# Nanobody design review: an MmcQ/YjbR family DNA-binding protein

The target was an MmcQ/YjbR family DNA-binding protein from Actinomycetota.

Target sequence: MLGLDDLRAYANALPEVEEKTHFRLPSFAVRGEPFAGLERGETTAIVAVDRETAGAAVAEDPATYEEVWRNAGRPIWVGVRVRLASVPAERLRELVEAAWRNKAPNRVVAAYDAER

Starting nanobody, numbered sequentially along the chain: EVQLVESGGGVVQPGGSLRLSCAASGFTFSSYLMYWYRQAAGIERELIASITFSGSTSYVDSVKGRFTISRDNSENTMYLQMNSLRAEDTGLYYCARIRPGGIPSSLSNYYWGQGTLVTVSS

A model of the two together, with the target as the first chain:
């Protein structure tokens, strides 16, 4: 079963990631842009992937993944909610990296890809 | 190629001090969270301290107040200042960075240095 330690490690493997507290819950940001975090109860995480990535995940397993919007006077796209009890480890890692790519500056992503 | 090279270990009396260094190459050091681990004989490696790319630090309780982690991004070097050393601090000290795509529960998912030996003996 995956949890905070898994989310933290996947996020911290990526460059320029800082762990923060957001409403007393662990959150991860790149250059100030949140891209992953736990929700209250710590059974789900939200990862800030683009809509195409979230849609593919939901289509794979709608019991594990759910599209997330927030209301700020109008719907604002957030990302995908992930149930930690059922998500495969590799898929969570992939989604965390995809969220980081979605939020990180291009130069940070390019430097990371050059290492690979 | 990612390389991490520890130095500064030695033999010291209880209550003494040592400063360890970790020279990093083969990656953008300034962008990554870095760790210090240690390993006493017969025990799994244990995390002792970490420092984020921006300089925020974390310590396990057994070293809080005695050890200080720091980094100099212009020199691609991380440090561990160890004060008030105790016999229990004896062990091989490693710097580490988690590998891309690594799962943190496995020690094989880290880049490691060779380690530097710290012996605290009276």
């Amino acid at each position: 079963m995956l949890g905070l330690d898994d989310l933290r490690a996947y996020a911290n493997a990526l460059p320029e990631v800082e762990e923060k507290t957001h409403f007393r819950l662990p959150s991860f940001a790149v250059r100030g842009e949140p891209f992953a975090g736990l929700e209250r109860g710590e059974t789900t995480a939200i990862v800030a992937v683009d809509r195409e990535t979230a849609g593919a995940a939901v289509a794979e397993d709608p019991a594990t993944y759910e599209e997330v919007w927030r209301n700020a006077g109008r719907p604002i796209w957030v990302g995908v909610r992930v149930r930690l009890a059922s998500v495969p480890a590799e898929r969570l890692r992939e989604l965390v990296e995809a969220a980081w790519r979605n939020k990180a500056p291009n130069r940070v992503v390019a430097a990371y890809d050059a290492e690979r | 190629e990612v390389q991490l090279v520890e130095s500064g270990g030695g033999v010291v009396q209880p209550g003494g001090s040592l400063r360890l260094s970790c020279a990093a190459s083969g990656f953008t050091f300034s962008s990554y969270l870095m760790y210090w681990y240690r390993q006493a004989a017969g025990i799994e490696r244990e995390l002792i301290a970490s420092i984020t790319f921006s300089g925020s630090t974390s310590y396990v309780d057994s070293v809080k107040g005695r050890f200080t982690i720091s980094r100099d991004n212009s020199e691609n070097t991380m440090y561990l200042q160890m004060n008030s050393l105790r016999a229990e601090d004896t062990g091989l000290y490693y710097c580490a960075r988690i590998r891309p795509g690594g799962i943190p529960s496995s020690l094989s998912n880290y880049y490691w240095g060779q380690g530097t030996l710290v012996t605290v003996s009276s």

All structures and outcomes described here were computed, and none was measured.

## L33A

The grip of the L33A mutant on the target was predicted to tighten relative to the starting design. In CDR1, L33 had rested against target N12, which the alanine only grazed. Elsewhere, binder P100 gained contact with target E115 and R116, and the backbone of binder G101 formed a hydrogen bond to target Y112. Binder S31 lost its contact with target P15, while binder Y32 and S54 lost their hydrogen bonds to target E115 and E18, respectively.

Removing a bulky hydrophobic group from beside a polar asparagine may have let CDR3 settle closer to the target. L33A became the reference, the design on which further swaps were made.

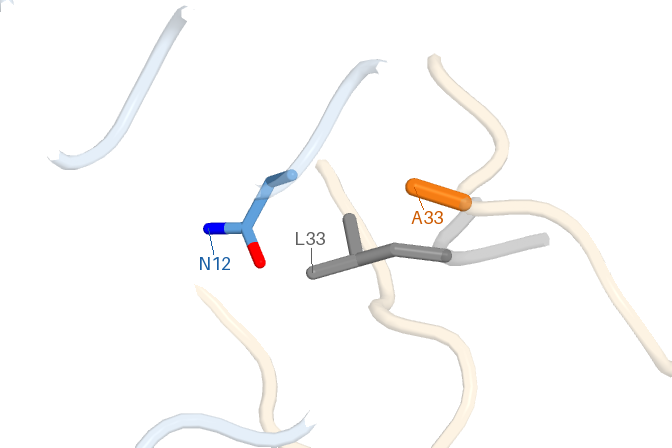
L33A beside target N12, with the old side chain in gray, the new one in orange and the target in blue. Each close-up shows one of several predicted models, with close polar atoms joined by dashes; a bond that most other predictions lack is treated as absent in the text.

## P100L

For the P100L mutant, binding was expected to be far weaker than the reference's. In CDR3, P100 had lain against target Y112, E115 and R116, but with leucine the nanobody could not be placed reliably. Proline restricts the backbone and offers a compact ring to aromatic neighbors, so the swap may have cost both loop shape and fit. P100 was kept.

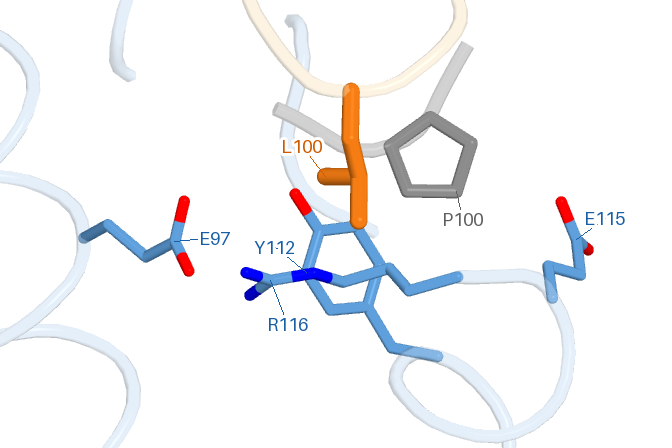
P100L laid onto the earlier design's pose, with target E97, Y112, E115 and R116.

## S31E

Predicted binding after S31E was much weaker. In CDR1, S31 had sat against target E16 and hydrogen-bonded to it, including backbone to backbone. The mutant gave no dependable arrangement from which to read new contacts. Repulsion between the added glutamate and target E16 was one possible cause, and the loss of a small hydrogen-bonding side chain was another. The swap was dropped.

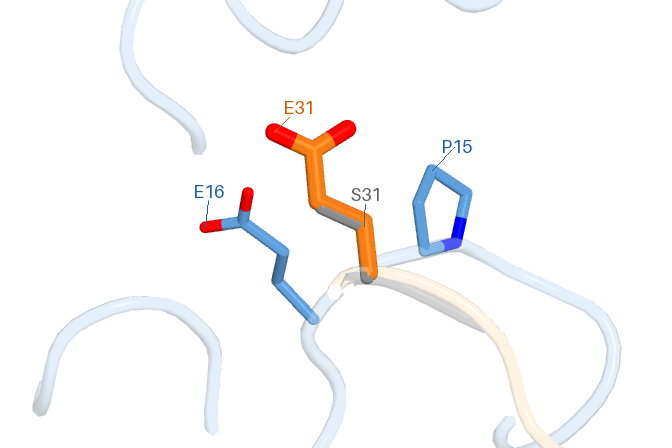
S31E laid onto the earlier design's pose, with target P15 and E16.

## P100H

When P100H was introduced into the reference, modelled binding was greatly weakened. Histidine still touched target Y112 and R116 but lost proline's contact with target E115. That glutamate also exchanged its hydrogen bond from binder Y111 for one from binder Y32. Since both an aliphatic and an aromatic replacement had fared poorly, the position seemed to depend on proline's compact shape or rigidity. The reference was unchanged.

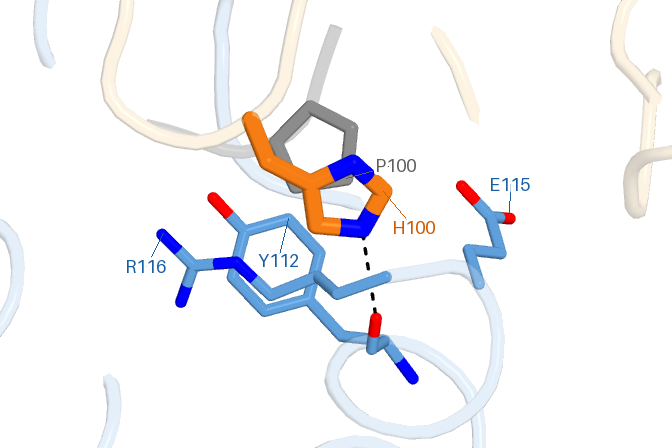
P100H with target Y112, E115 and R116.

## Y32K

The Y32K mutant's hold on the target was predicted to loosen sharply. The CDR1 tyrosine had leaned on target P15, and no trustworthy pose emerged with lysine. Aromatic rings pair well with proline rings, and a flexible, charged chain probably could not supply the same flat surface. Y32 stayed.

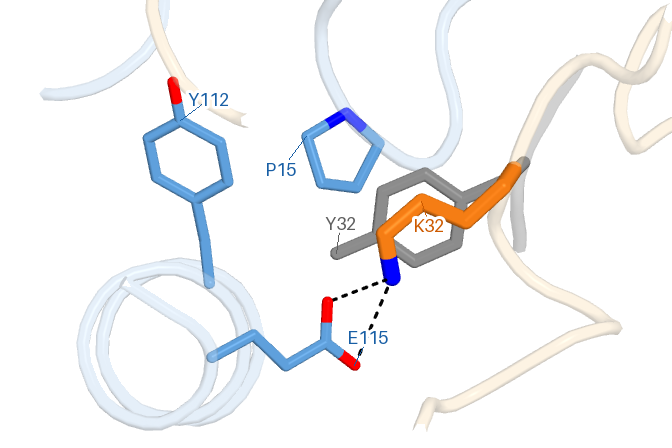
Y32K with target P15, Y112 and E115.

## Y32D+F53N

For Y32D+F53N, the expectation was much weaker binding than the reference's. Binder Y32 had covered target P15, while F53 in CDR2 had lain against target E16 and V17. With both rings replaced by short polar groups, the binding mode became uncertain. Lost packing surface and an added negative charge near an acidic stretch were plausible causes, although the effects of the swaps could not be separated. Neither was kept.

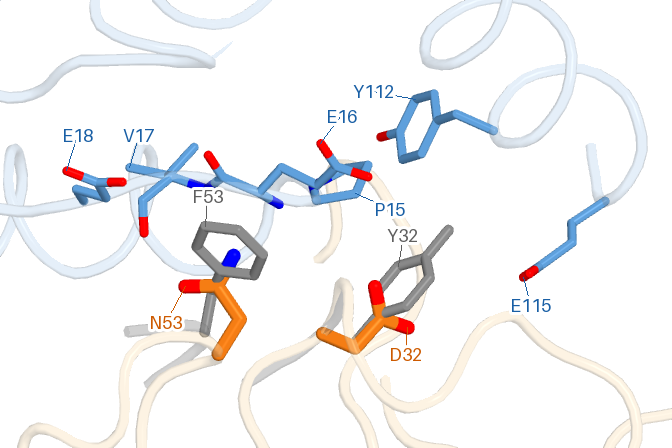
Y32D+F53N laid onto the earlier design's pose, with target P15, E16, V17, E18, Y112 and E115.

## F53Y+I103L

Computed binding after F53Y+I103L was far stronger. Binder Y53 met target E16 and V17 just as phenylalanine had. In CDR3, I103 had touched only target R93, whereas L103 also reached target Y10, A89 and E90.

Leucine branches farther from the backbone than isoleucine, which may have suited a helical patch formed by a ring, a methyl group and the nonpolar stems of charged residues. The new contacts pointed toward position 103, but neither swap was tested alone, so the gain belonged to the pair. Both joined L33A in the reference.

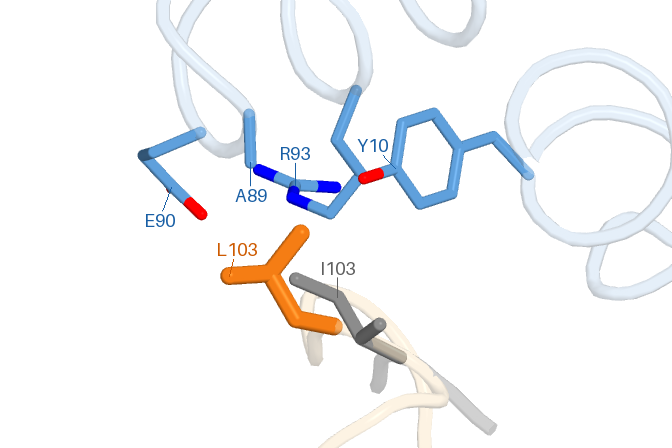
I103L with target Y10, A89, E90 and R93.

## L103F

When L103F was made in the new reference, predicted binding fell steeply. Leucine's contacts with target Y10, A89, E90 and R93 disappeared, and phenylalanine found no lasting partner. Hydrophobicity alone was apparently insufficient here, and the larger, rigid ring probably did not fit where the aliphatic side chains had. L103 was retained.

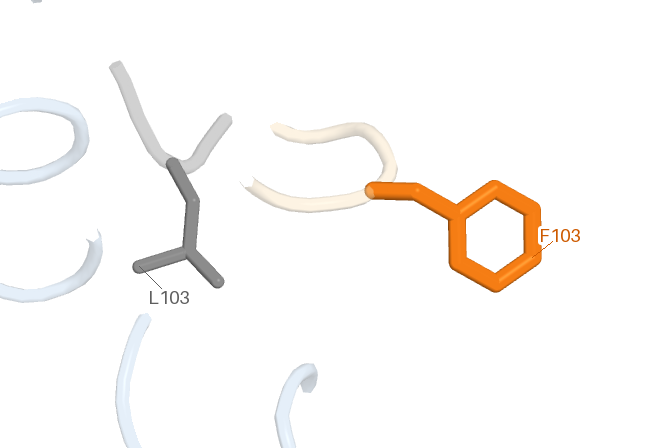
L103F with the old binder laid onto the new pose and no target residue near enough to be drawn.

## S54R+Y111F

The modelled grip of the S54R+Y111F mutant loosened greatly. In CDR2, S54 had only brushed target E18, and arginine lay against it without forming a salt bridge. In CDR3, binder Y111 had hydrogen-bonded to target E115, whereas phenylalanine, lacking the hydroxyl, made no persistent contact. Losing that bond was a reasonable explanation, but a cost from the bulky arginine could not be excluded. Both swaps were discarded.

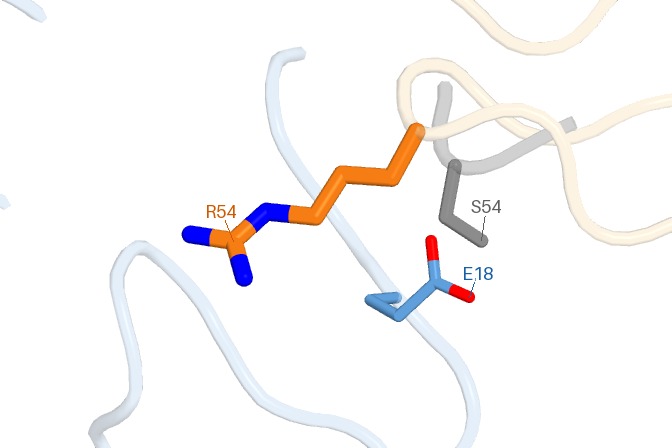
S54R with target E18.

## P100L+G101E

For P100L+G101E, binding was expected to fall far below the reference's. Binder P100 had fitted against target Y112, E115 and R116, and the backbone of binder G101 had hydrogen-bonded to target R93 and Y112. The mutant had no convincing placement on the target. Glutamate may have disfavored a turn that glycine allowed, but P100L had already been very damaging alone, so little could be concluded about G101E. Neither was carried forward.

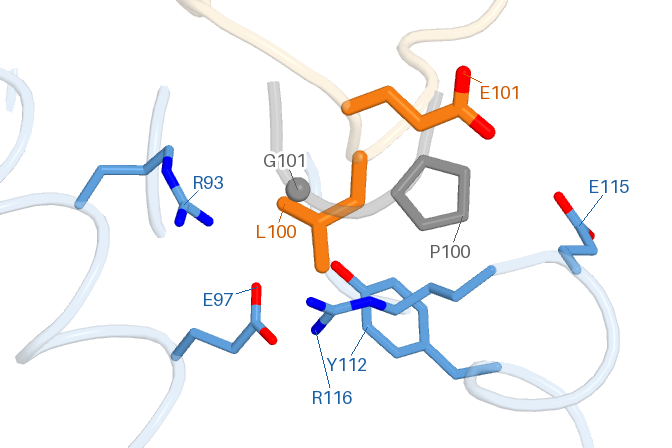
P100L+G101E laid onto the earlier design's pose, with target R93, E97, Y112, E115 and R116.

## R99K

Binding after R99K was predicted to be much weaker. Neither arginine nor lysine at this CDR3 position held a stable contact with the target, so the contacts did not explain the result. Arginine might have supported the loop's own structure, and it was kept.

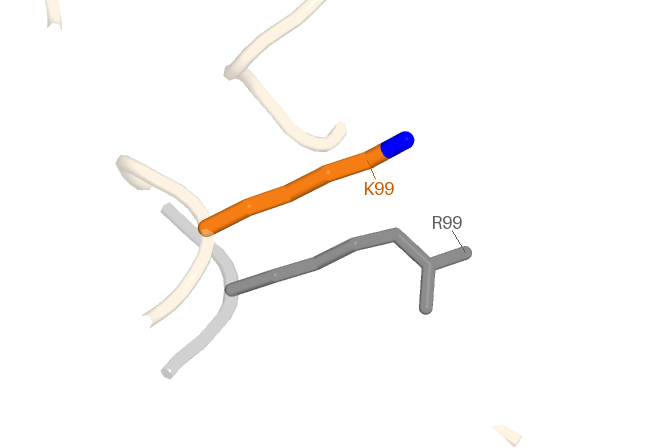
R99K, with no target residue near enough to be drawn.

## I98V

When I98V was introduced into the reference, computed binding improved. This CDR3 residue sat against target A13 both before and after the swap. The gains appeared elsewhere, as binder Y32 reached target Y112 and binder Y53 reached target E18. Valine keeps isoleucine's branch next to the backbone but is one carbon smaller, which may have let the neighboring loops approach more closely. I98V entered the reference.

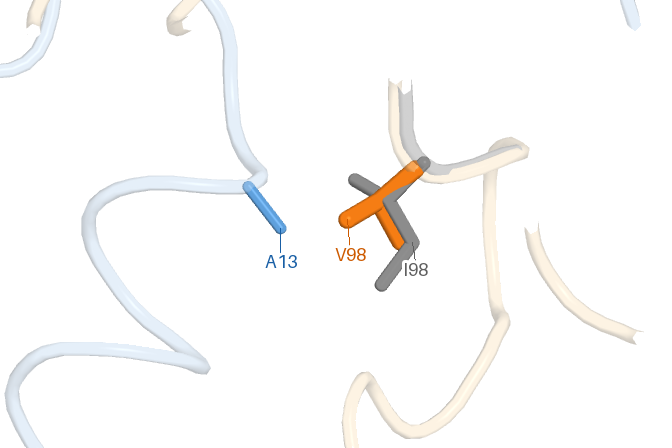
I98V with target A13.

## V98L

The grip of the V98L mutant was predicted to loosen. Leucine still met target A13, and binder T52 gained contact with target N12, but binder A33 came away from N12 and binder Y32 from target Y112. Both larger side chains tried at position 98 thus lacked the Y32 contact with target Y112, suggesting that extra bulk here held CDR1 slightly off. V98 remained.

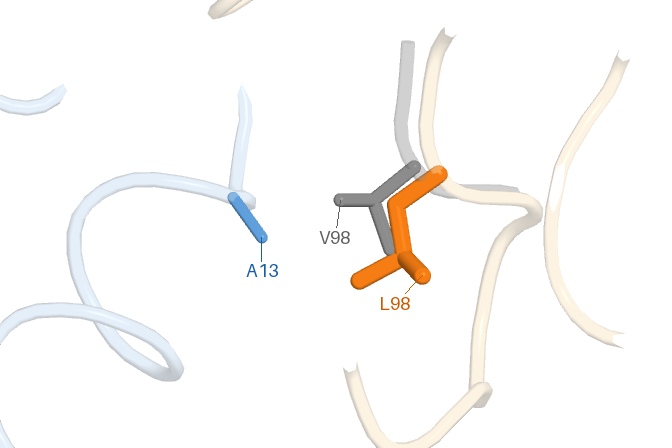
V98L with target A13.

## Y32V

For the Y32V mutant, expected binding was weaker than the reference's. Valine preserved the contact with target P15 but did not reach target Y112. Packing was also lost between binder S31 and target E16, binder Y53 and target V17, and binder L103 and target E90. A small hydrophobic group seemed enough to touch the proline but not to seat the surrounding loops as well. The swap was set aside.

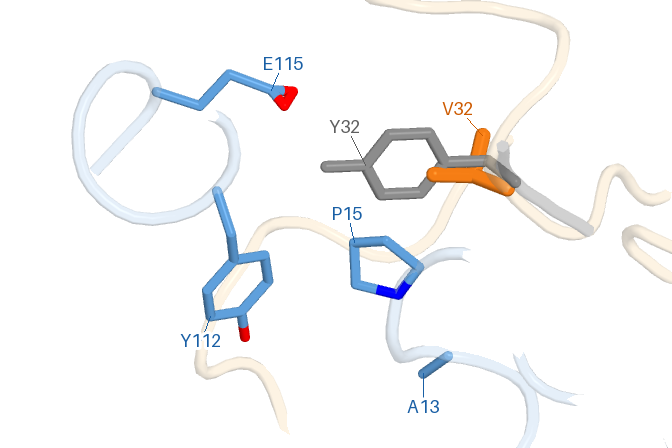
Y32V with target A13, P15, Y112 and E115.

## Y32L

Modelled binding after Y32L was weaker. Like valine, leucine touched target P15 and missed target Y112. Binder S31 again lost its packing against target E16, and binder Y111 lost its hydrogen bond to target E115. Aliphatic replacements cost less than lysine had in an earlier reference, which suggested that the site preferred a nonpolar surface, ideally one with tyrosine's reach and flatness. Y32 was kept.

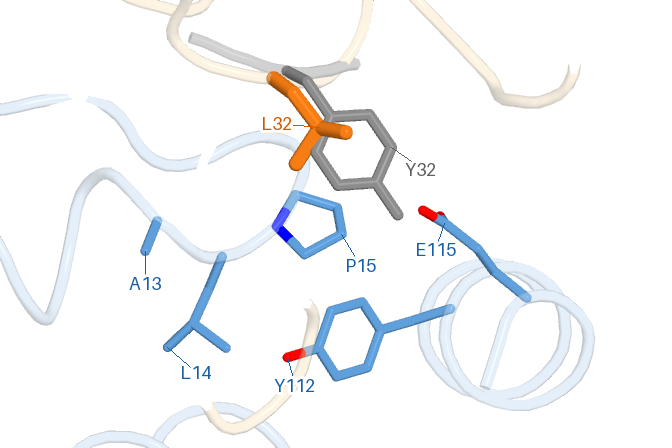
Y32L with target A13, L14, P15, Y112 and E115.

## S31R

When S31R was placed in the reference, predicted binding was severely weakened. Arginine kept the backbone hydrogen bond and packing with target E16, and replaced serine's other hydrogen bond with a salt bridge. Binder T28 and Y32 gained hydrogen bonds to target E115, as did binder T52 to target E18. However, target E115 lost its salt bridge with binder R97, its packing with binder P100 and its hydrogen bond from binder Y111.

The new charge pair apparently did not repay the disruption of CDR3. Long side chains of either charge had now done badly at position 31, so small size probably mattered more than charge. S31 was retained.

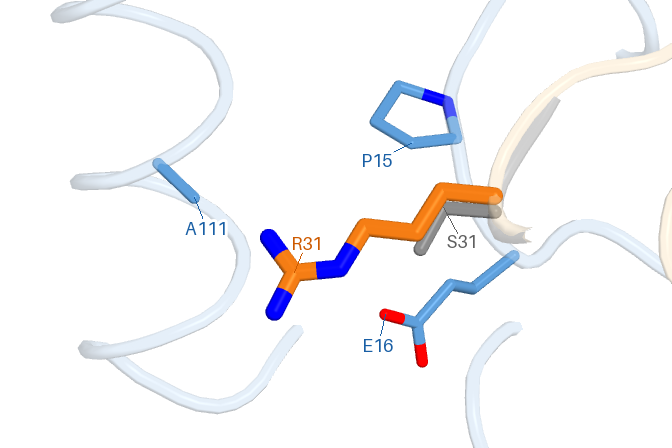
S31R with target P15, E16 and A111.

## L33A+F53Y+I98V+I103L

The best design overall carried L33A+F53Y+I98V+I103L. It was predicted to bind far better than the starting nanobody, and its interface was modelled with confidence.

Final sequence: EVQLVESGGGVVQPGGSLRLSCAASGFTFSSYAMYWYRQAAGIERELIASITYSGSTSYVDSVKGRFTISRDNSENTMYLQMNSLRAEDTGLYYCARVRPGGLPSSLSNYYWGQGTLVTVSS

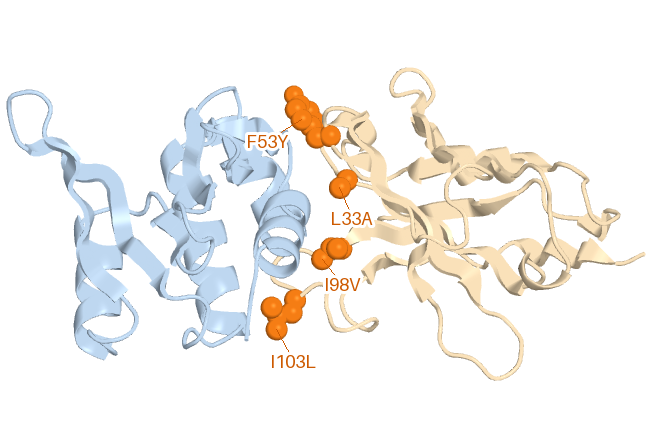
The whole final complex, with the target in pale blue, the binder in pale orange and the side chains that differ from the start as orange spheres.

## What the predictions favored

The predictions favored a CDR3 fitted closely to the target's helices. Binder P100 lay against target Y112, E115 and R116, and the backbone of binder G101 bonded to target R93 and Y112. Target E115 also took a salt bridge from binder R97 and a hydrogen bond from binder Y111, and every mutant that lost the latter fared worse. Modest aliphatic side chains suited the remaining CDR3 contacts: V98 on target A13, L103 among target Y10, A89, E90 and R93, and P104 on target A9 and Y10. Binder R97 and P104 were never varied, and L103 was favored in combination with Y53.

Along target N12 to E18, the preferred binder combined small residues with aromatic ones. It had a hydrogen-bonding serine at 31 for target E16, a tyrosine at 32 spanning target P15 and Y112, an alanine at 33 beside target N12, and an aromatic ring at 53 over target E16, V17 and E18.

On the binder, the predictions argued against long charged residues at 31, loss of the ring at 32, extra bulk at 33 or 98, replacement of P100 and phenylalanine at 103. They also favored leaving R99 alone, even though it had no steady partner on the target.